Designing a minibinder against a MerR-type helix-turn-helix protein

The surface our binder covers belongs to an HTH MerR-type domain-containing protein. It is largely helical, with arginines clustered toward one end and a more hydrophobic stretch alongside. Every structure and outcome here is computed, and none has been measured.

The target: MRIGELSRRTGVPARLLRYYEAQDLLHPGRGANDYRAYPESAVADVQQIRGLLDSGLTTEMIRAILPYLSGPGELHPPAECVTPETAALLKGHIDRIQSRIDCLARNRDRLSAYLAAVRPEAGDG

The starting binder, 85 residues long: GEESEEVKEELEALIEALEQLLEALKNGKNPEEAMEELEEVEEEVEELFAEDEDEEDEEADEEFYAVLELMIKVRFYIIVNYDNQ

Folding the sequences together gives this model.
């Protein structure tokens, strides 16, 4: 996909996506017309970068840890990359993620209960 | 162009405001007050980004990058000082 589509899908302005590339956080390929070409996985990558920035990590810190976050399994960057400041910010980010998960789970449960209670909204009953 | 020059001037003013905010944080400014001021800056920058849909004009990107870097540094200082107190 091109940068405009990625911007629309992530809600991140194209200029900010170019900044992520300039900071070596995002690595687009090039299409046939030398335009930036992003894989589908870029949507998740952009959302991850945005979440880490929102947690207060700098681009330098994110650049150092991203290779170790490329899946749900590995959270152990080299010791020289983990400072007390970085650890505290990551814990804060994890807490914010957990709060989002809890909120979404409550909303899912409330919607499910609502549907169960009013499932005959039209013609079912 | 002319609209690009106006955006650059606004970005330069934001850079100066963010530098002053960062210096105030280094001098003990209340992190909660600084976060409110940072959020106001973030909203203003988002309005400027909302008008950027082209991929060809990178002239203003340097000023935007400077604003973004300062916003990231200010947020880092706020959160680290708040959590390390």
């Amino acid at each position: 996909m091109r940068i405009g589509e990625l911007s629309r899908r992530t809600g991140v302005p194209a200029r900010l996506l170019r900044y992520y590339e300039a900071q070596d956080l995002l690595h687009p390929g090039r299409g046939a017309n030398d335009y930036r070409a992003y894989p589908e996985s870029a949507v998740a990558d952009v959302q991850q970068i945005r979440g880490l920035l929102d947690s207060g990590l700098t681009t330098e810190m994110i650049r150092a840890i991203l290779p170790y976050l490329s899946g749900p399994g590995e959270l152990h960057p080299p010791a020289e990359c983990v400072t007390p400041e970085t650890a505290a910010l990551l814990k804060g980010h994890i807490d914010r993620i957990q709060s989002r998960i809890d909120c979404l789970a409550r909303n899912r449960d409330r919607l499910s209960a609502y549907l169960a209670a009013v499932r005959p909204e039209a013609g079912d009953g | 162009g002319e609209e690009s020059e106006e955006v650059k001037e606004e970005l330069e003013a934001l850079i100066e405001a963010l530098e002053q905010l960062l210096e105030a944080l280094k001098n003990g400014k209340n992190p909660e007050e600084a976060m409110e001021e940072l959020e106001e800056v973030e909203e203003e920058v988002e309005e400027l980004f909302a008008e950027d849909e082209d991929e060809e004009d990178e002239e203003a990107d340097e000023e935007f990058y400077a604003v973004l870097e300062l916003m990231i540094k200010v947020r880092f200082y706020i959160i680290v000082n708040y959590d390390n107190q």

The binder lays its third helix along this surface, while the acidic loop before that helix reaches toward the arginines. Each step edits the best design so far and is compared with it.

Step 1. We begin with R75S. The binder's R75, in the third helix, rests against target D54 and G56 and hydrogen-bonds to the backbone of D54. Predicted affinity falls sharply, and we keep the starting design. The variant has no reliable placement on the target, so we cannot read its contacts. Serine is probably too short to reach where arginine did.

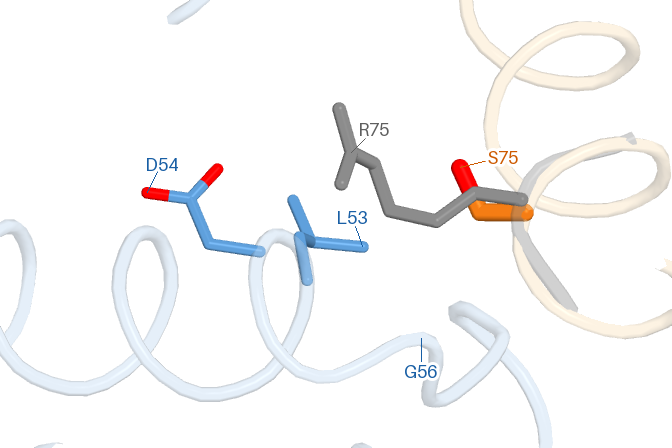
R75S, laid onto the earlier design's pose near target L53, D54 and G56, with the old side chain gray, the new one orange and target residues blue. Only one of the repeated predictions is pictured each time, with dashes for its possible hydrogen bonds; the description keeps to bonds found in a majority of the models.

Step 2. Next comes Y65D, in the same helix. The tyrosine lies across target R18, Y19 and A22, with a hydrogen bond to the backbone of R18. This variant ranks worse and is dropped. Its binding mode is uncertain, but a negative charge near an arginine seems a poor substitute for a broad aromatic face.

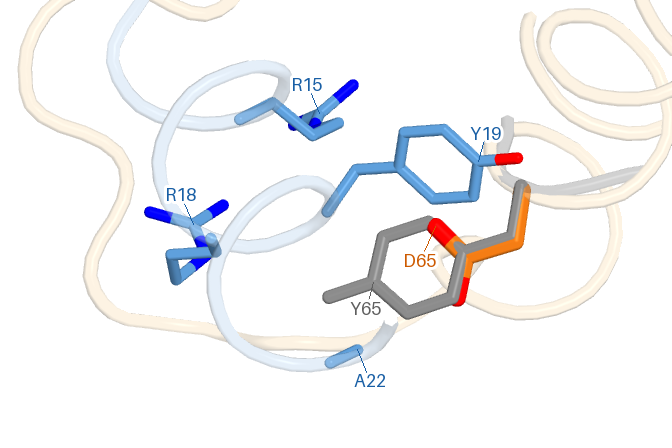
Y65D, laid onto the earlier design's pose, with target R15, R18, Y19 and A22.

Step 3. F76I changes a helix residue whose ring sits among target T58, M61, E85 and L89. Predicted affinity falls, so phenylalanine stays. No dependable complex emerges. Isoleucine is also hydrophobic, which suggests that this site cares about shape, preferring a flat ring to a branched chain.

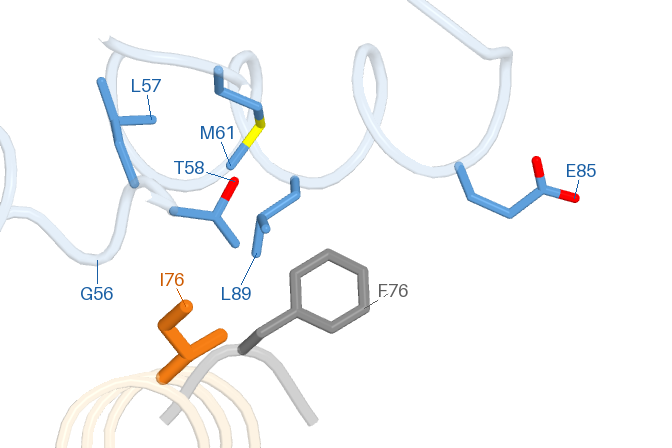
F76I with target G56, L57, T58, M61, E85 and L89.

Step 4. Now take Y65G+R75K+F76L, which changes all three positions together: the tyrosine over target R18 and Y19, the arginine at D54 and the ring beside M61. The combination ranks far worse and is discarded, its position on the target unresolved. Removing two rings and arginine's guanidinium group probably costs too much contact, though we cannot divide the blame.

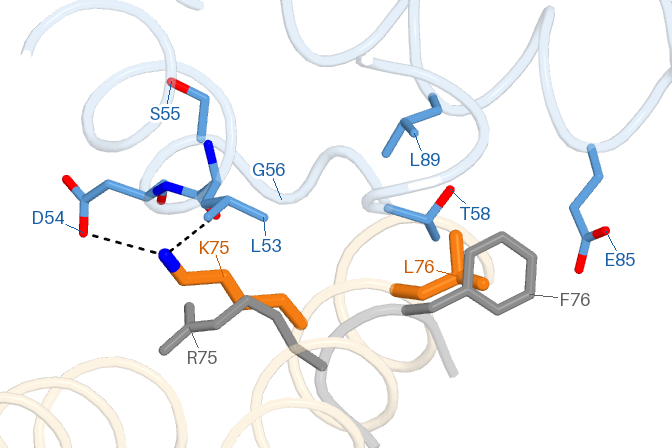
F76L and R75K with target L53, D54, S55, G56, T58, E85 and L89.

Step 5. Consider E58D+E69Q+I72N. The binder's loop residue E58 forms a salt bridge with target R36. In the helix, E69 touches target Y19, and I72 nestles among Y19, L53 and T58. Predicted affinity drops, and the starting design stands. Without a trustworthy complex we can only infer a cause: asparagine puts a polar amide in a largely hydrophobic spot, and the shorter aspartate may also struggle to reach R36.

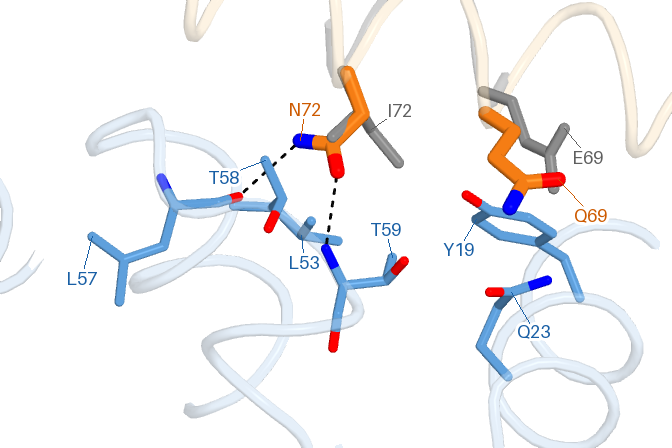
I72N and E69Q with target Y19, Q23, L53, L57, T58 and T59.

Step 6. Y65L+L68V+F76I revisits the two rings and adds the binder's L68, which lies between them along the helix against target L16 and Y19. It ranks far worse, and none of it is kept. Again the placement is unreliable. The loss exceeds that of F76I alone, so shrinking position 65, position 68 or both probably does further harm.

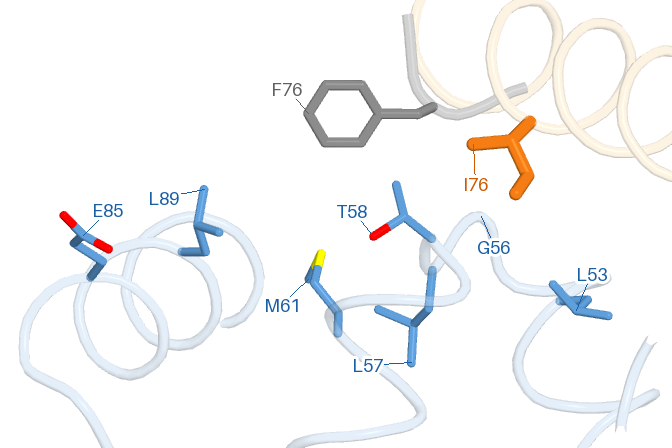
F76I with target L53, G56, L57, T58, M61, E85 and L89.

Step 7. We move to the binder's loop for D54N, where the aspartate has no consistent contact with the target. The ranking holds about level, so we retain the starting design. Asparagine finds no steady partner either, and elsewhere binder I79 loses touch with target L89. This particular charge appears to contribute little.

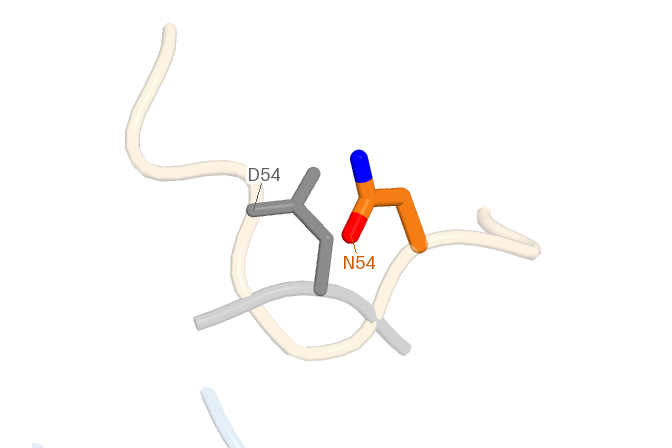
D54N, with no target residue close enough to be drawn.

Step 8. D57A alters another loop aspartate, one that only grazes target R18. Predicted affinity is essentially unchanged, and the edit is not adopted. The backbone of A57 hydrogen-bonds to target R36, and binder E58 gains a salt bridge to target R30. Meanwhile binder F76 and I79 lose contact with target E85 and L89, respectively. Those gains and losses may roughly cancel.

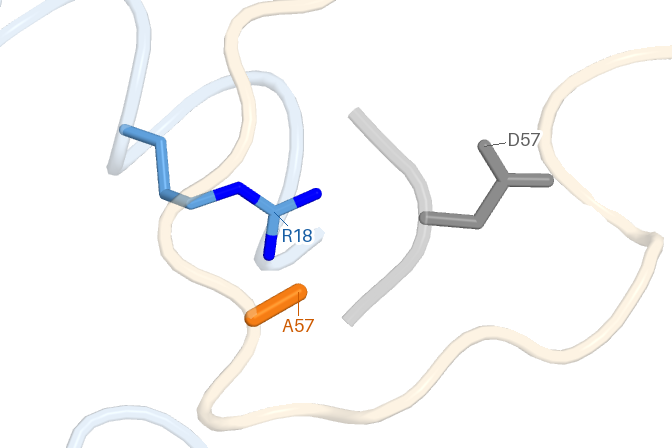
D57A beside target R18, with the old binder laid onto the new pose.

Step 9. Back in the helix, F64Q replaces a ring that leans on target R15. The design ranks worse, so F64 remains. The variant cannot be placed with confidence. An aromatic face suits both the hydrocarbon stem and the charged tip of an arginine, and glutamine probably offers less to either.

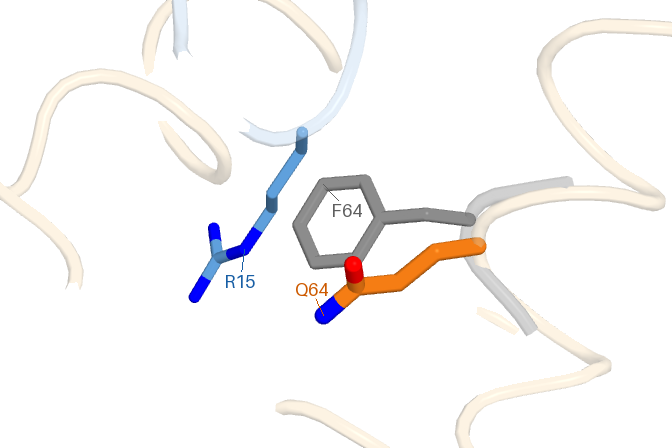
F64Q beside target R15.

Step 10. Here is E69Q on its own, at the glutamate that touches target Y19. Predicted affinity hardly moves, and we stay with the starting design. Glutamine makes the same contact, so the charge seems dispensable. That points to I72N, E58D or both as the likelier trouble in step 5.

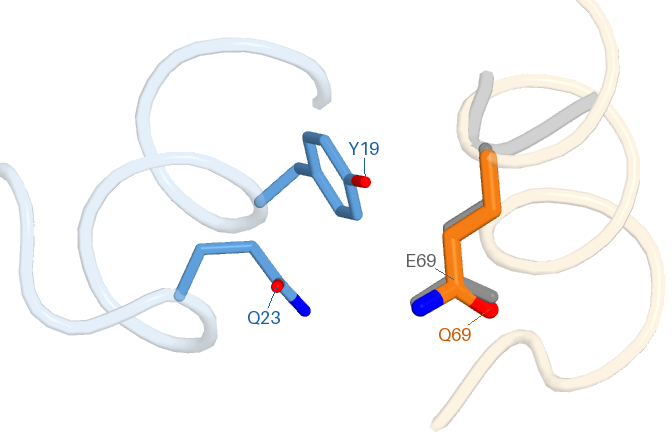
E69Q with target Y19 and Q23.

Step 11. L68F edits the helix leucine that meets target L16 and Y19. Predicted affinity rises sharply, and this becomes the best design so far. Phenylalanine keeps both contacts and also reaches target R15, while binder E59 gains a backbone hydrogen bond with that arginine. The larger ring probably fills the space between these three target residues more completely. Several loop contacts also differ in this complex, and they are our new reference.

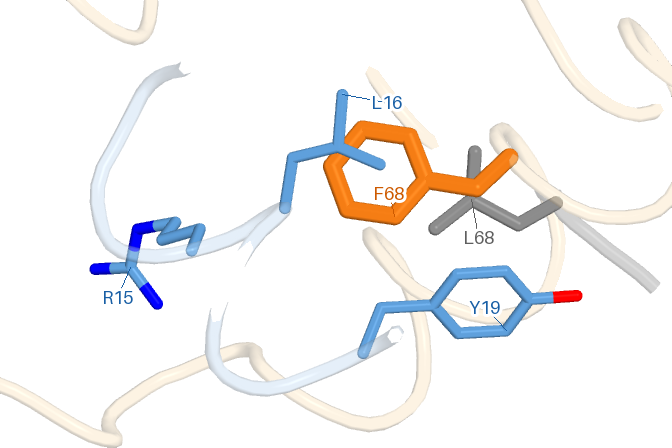
L68F with target R15, L16 and Y19.

Step 12. On the L68F design we try D57I+E59W+F64S. Binder D57 now has a salt bridge to target R15 and a backbone hydrogen bond with R18, while E59 and F64 both engage R15. The variant ranks worse and is set aside. I57 merely brushes the arginines, W59 finds no steady contact, and S64 still touches R15. Binder E58 loses its bridge to target R36, though E53 gains one to target R8. Weaker engagement of R15 is a plausible cause, but no edit is isolated.

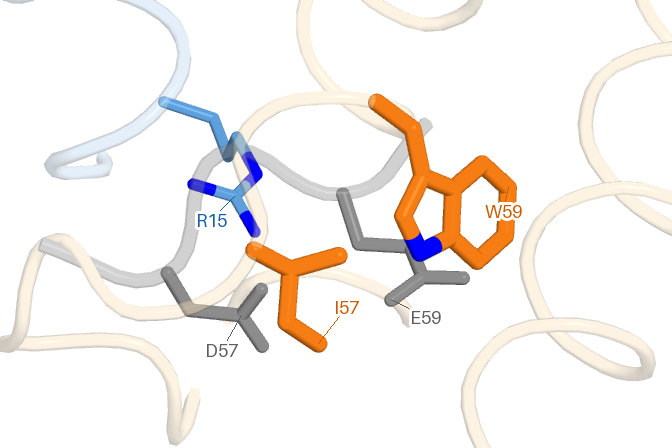
D57I and E59W beside target R15.

Step 13. In D52P+E58K+D83E, the binder's loop residue D52 and helix residue D83 have no regular target partners, whereas E58 lies against target R18 and pairs with R36. Predicted affinity declines, leaving L68F as our only retained edit. P52 and E83 make no steady contacts either. K58 loses the salt bridge and scarcely meets R18, and the backbone hydrogen bonds of binder D57 and E59 disappear. A positive charge among arginines is the natural suspect, though proline could also reshape the loop.

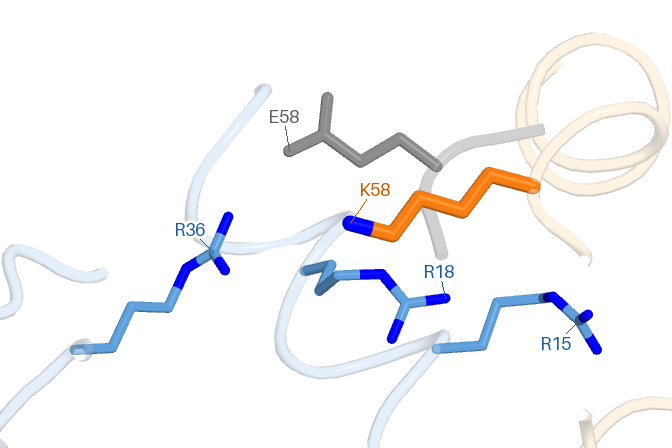
E58K with target R15, R18 and R36.

Step 14. D57E+D61S+I72M spans loop and helix. D57 engages target R15 and R18, D61 forms salt bridges with both, and I72 sits among target Y19, L53 and T58. This ranks far worse and is not carried forward. No credible binding mode results. Serine cannot replace D61's charge, which may explain much of the loss, but the longer glutamate and flexible methionine could contribute.

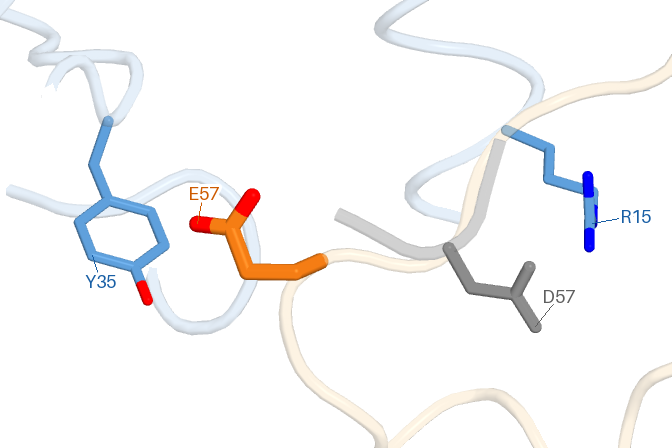
D57E, laid onto the earlier design's pose, with target R15 and Y35.

Step 15. E55W+E56K+D61A changes three binder acids. In the loop, E55 touches target I3 and pairs with R2, and E56 touches target Y35 and pairs with R36. D61 bridges R15 and R18. Predicted affinity falls steeply, so the L68F design stays. The complex is too uncertain to interpret, but removing three negative charges and adding a positive one probably spoils the match to this basic surface.

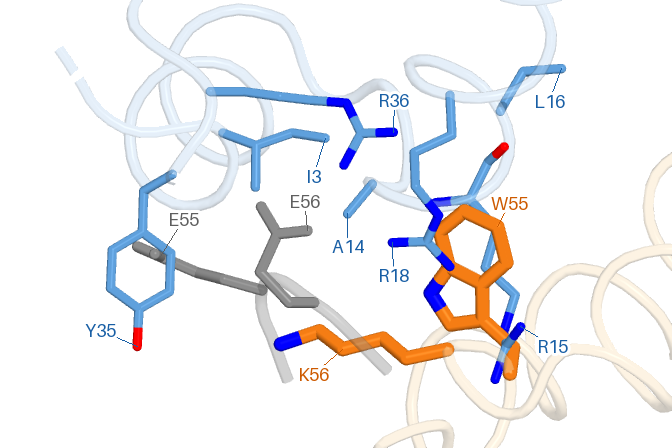
E55W and E56K, laid onto the earlier design's pose, with target I3, A14, R15, L16, R18, Y35 and R36.

Step 16. Y65F+E69D+F76H lies wholly in the third helix. At this point Y65 covers target R18, Y19 and A22 without its earlier hydrogen bond, E69 makes only glancing contact with Y19, and F76 meets T58, M61 and L89. The design ranks better, and all three edits are kept. F65 preserves the ring contacts, and D69 rests against Y19 and hydrogen-bonds to it. H76 trades contact with L89 for E85, hydrogen-bonding to that glutamate and to the backbone of target G56. Keeping both rings while adding polar partners probably helps, although no edit can take the credit alone.

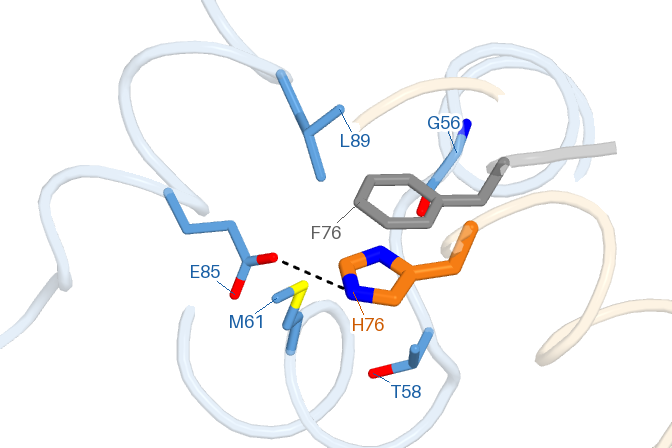
F76H with target G56, T58, M61, E85 and L89.

That gives us the best design overall, L68F+Y65F+E69D+F76H. It ranks far better than the start, and its interface is predicted with confidence.

The final sequence: GEESEEVKEELEALIEALEQLLEALKNGKNPEEAMEELEEVEEEVEELFAEDEDEEDEEADEEFFAVFDLMIKVRHYIIVNYDNQ

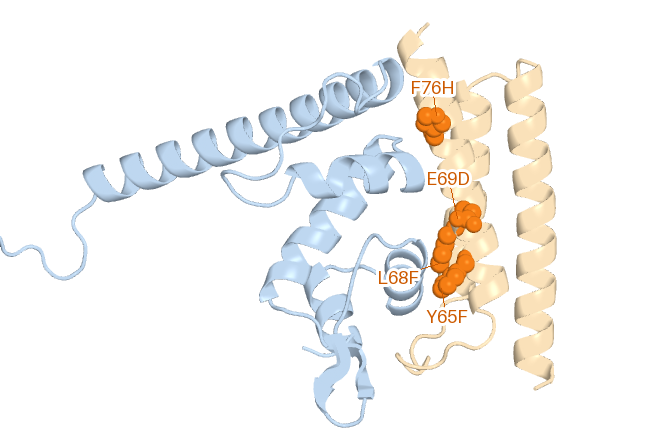
The final complex, with the target pale blue, the binder pale orange and side chains that differ from the start as orange spheres.

So what does this target want? The predictions favor aromatic rings at binder positions 64, 65 and 68, covering the target helix from R15 to A22, with phenylalanine at 68 the clearest single gain. They support hydrophobic isoleucine at 72, against Y19 and L53, and a long arginine at 75, against D54. At 76 they favor a flat ring, and histidine can add hydrogen bonds there. Position 69 accepts a polar side chain beside Y19, with aspartate in the best design.

They also favor keeping D61 and the acidic loop residues 55 to 59 facing the target's arginines, though that evidence comes from combined edits and not every loop charge matters. What they argue against is replacing the rings with small or branched side chains, shortening R75, and stripping or reversing the charges that face R15, R18 and R36.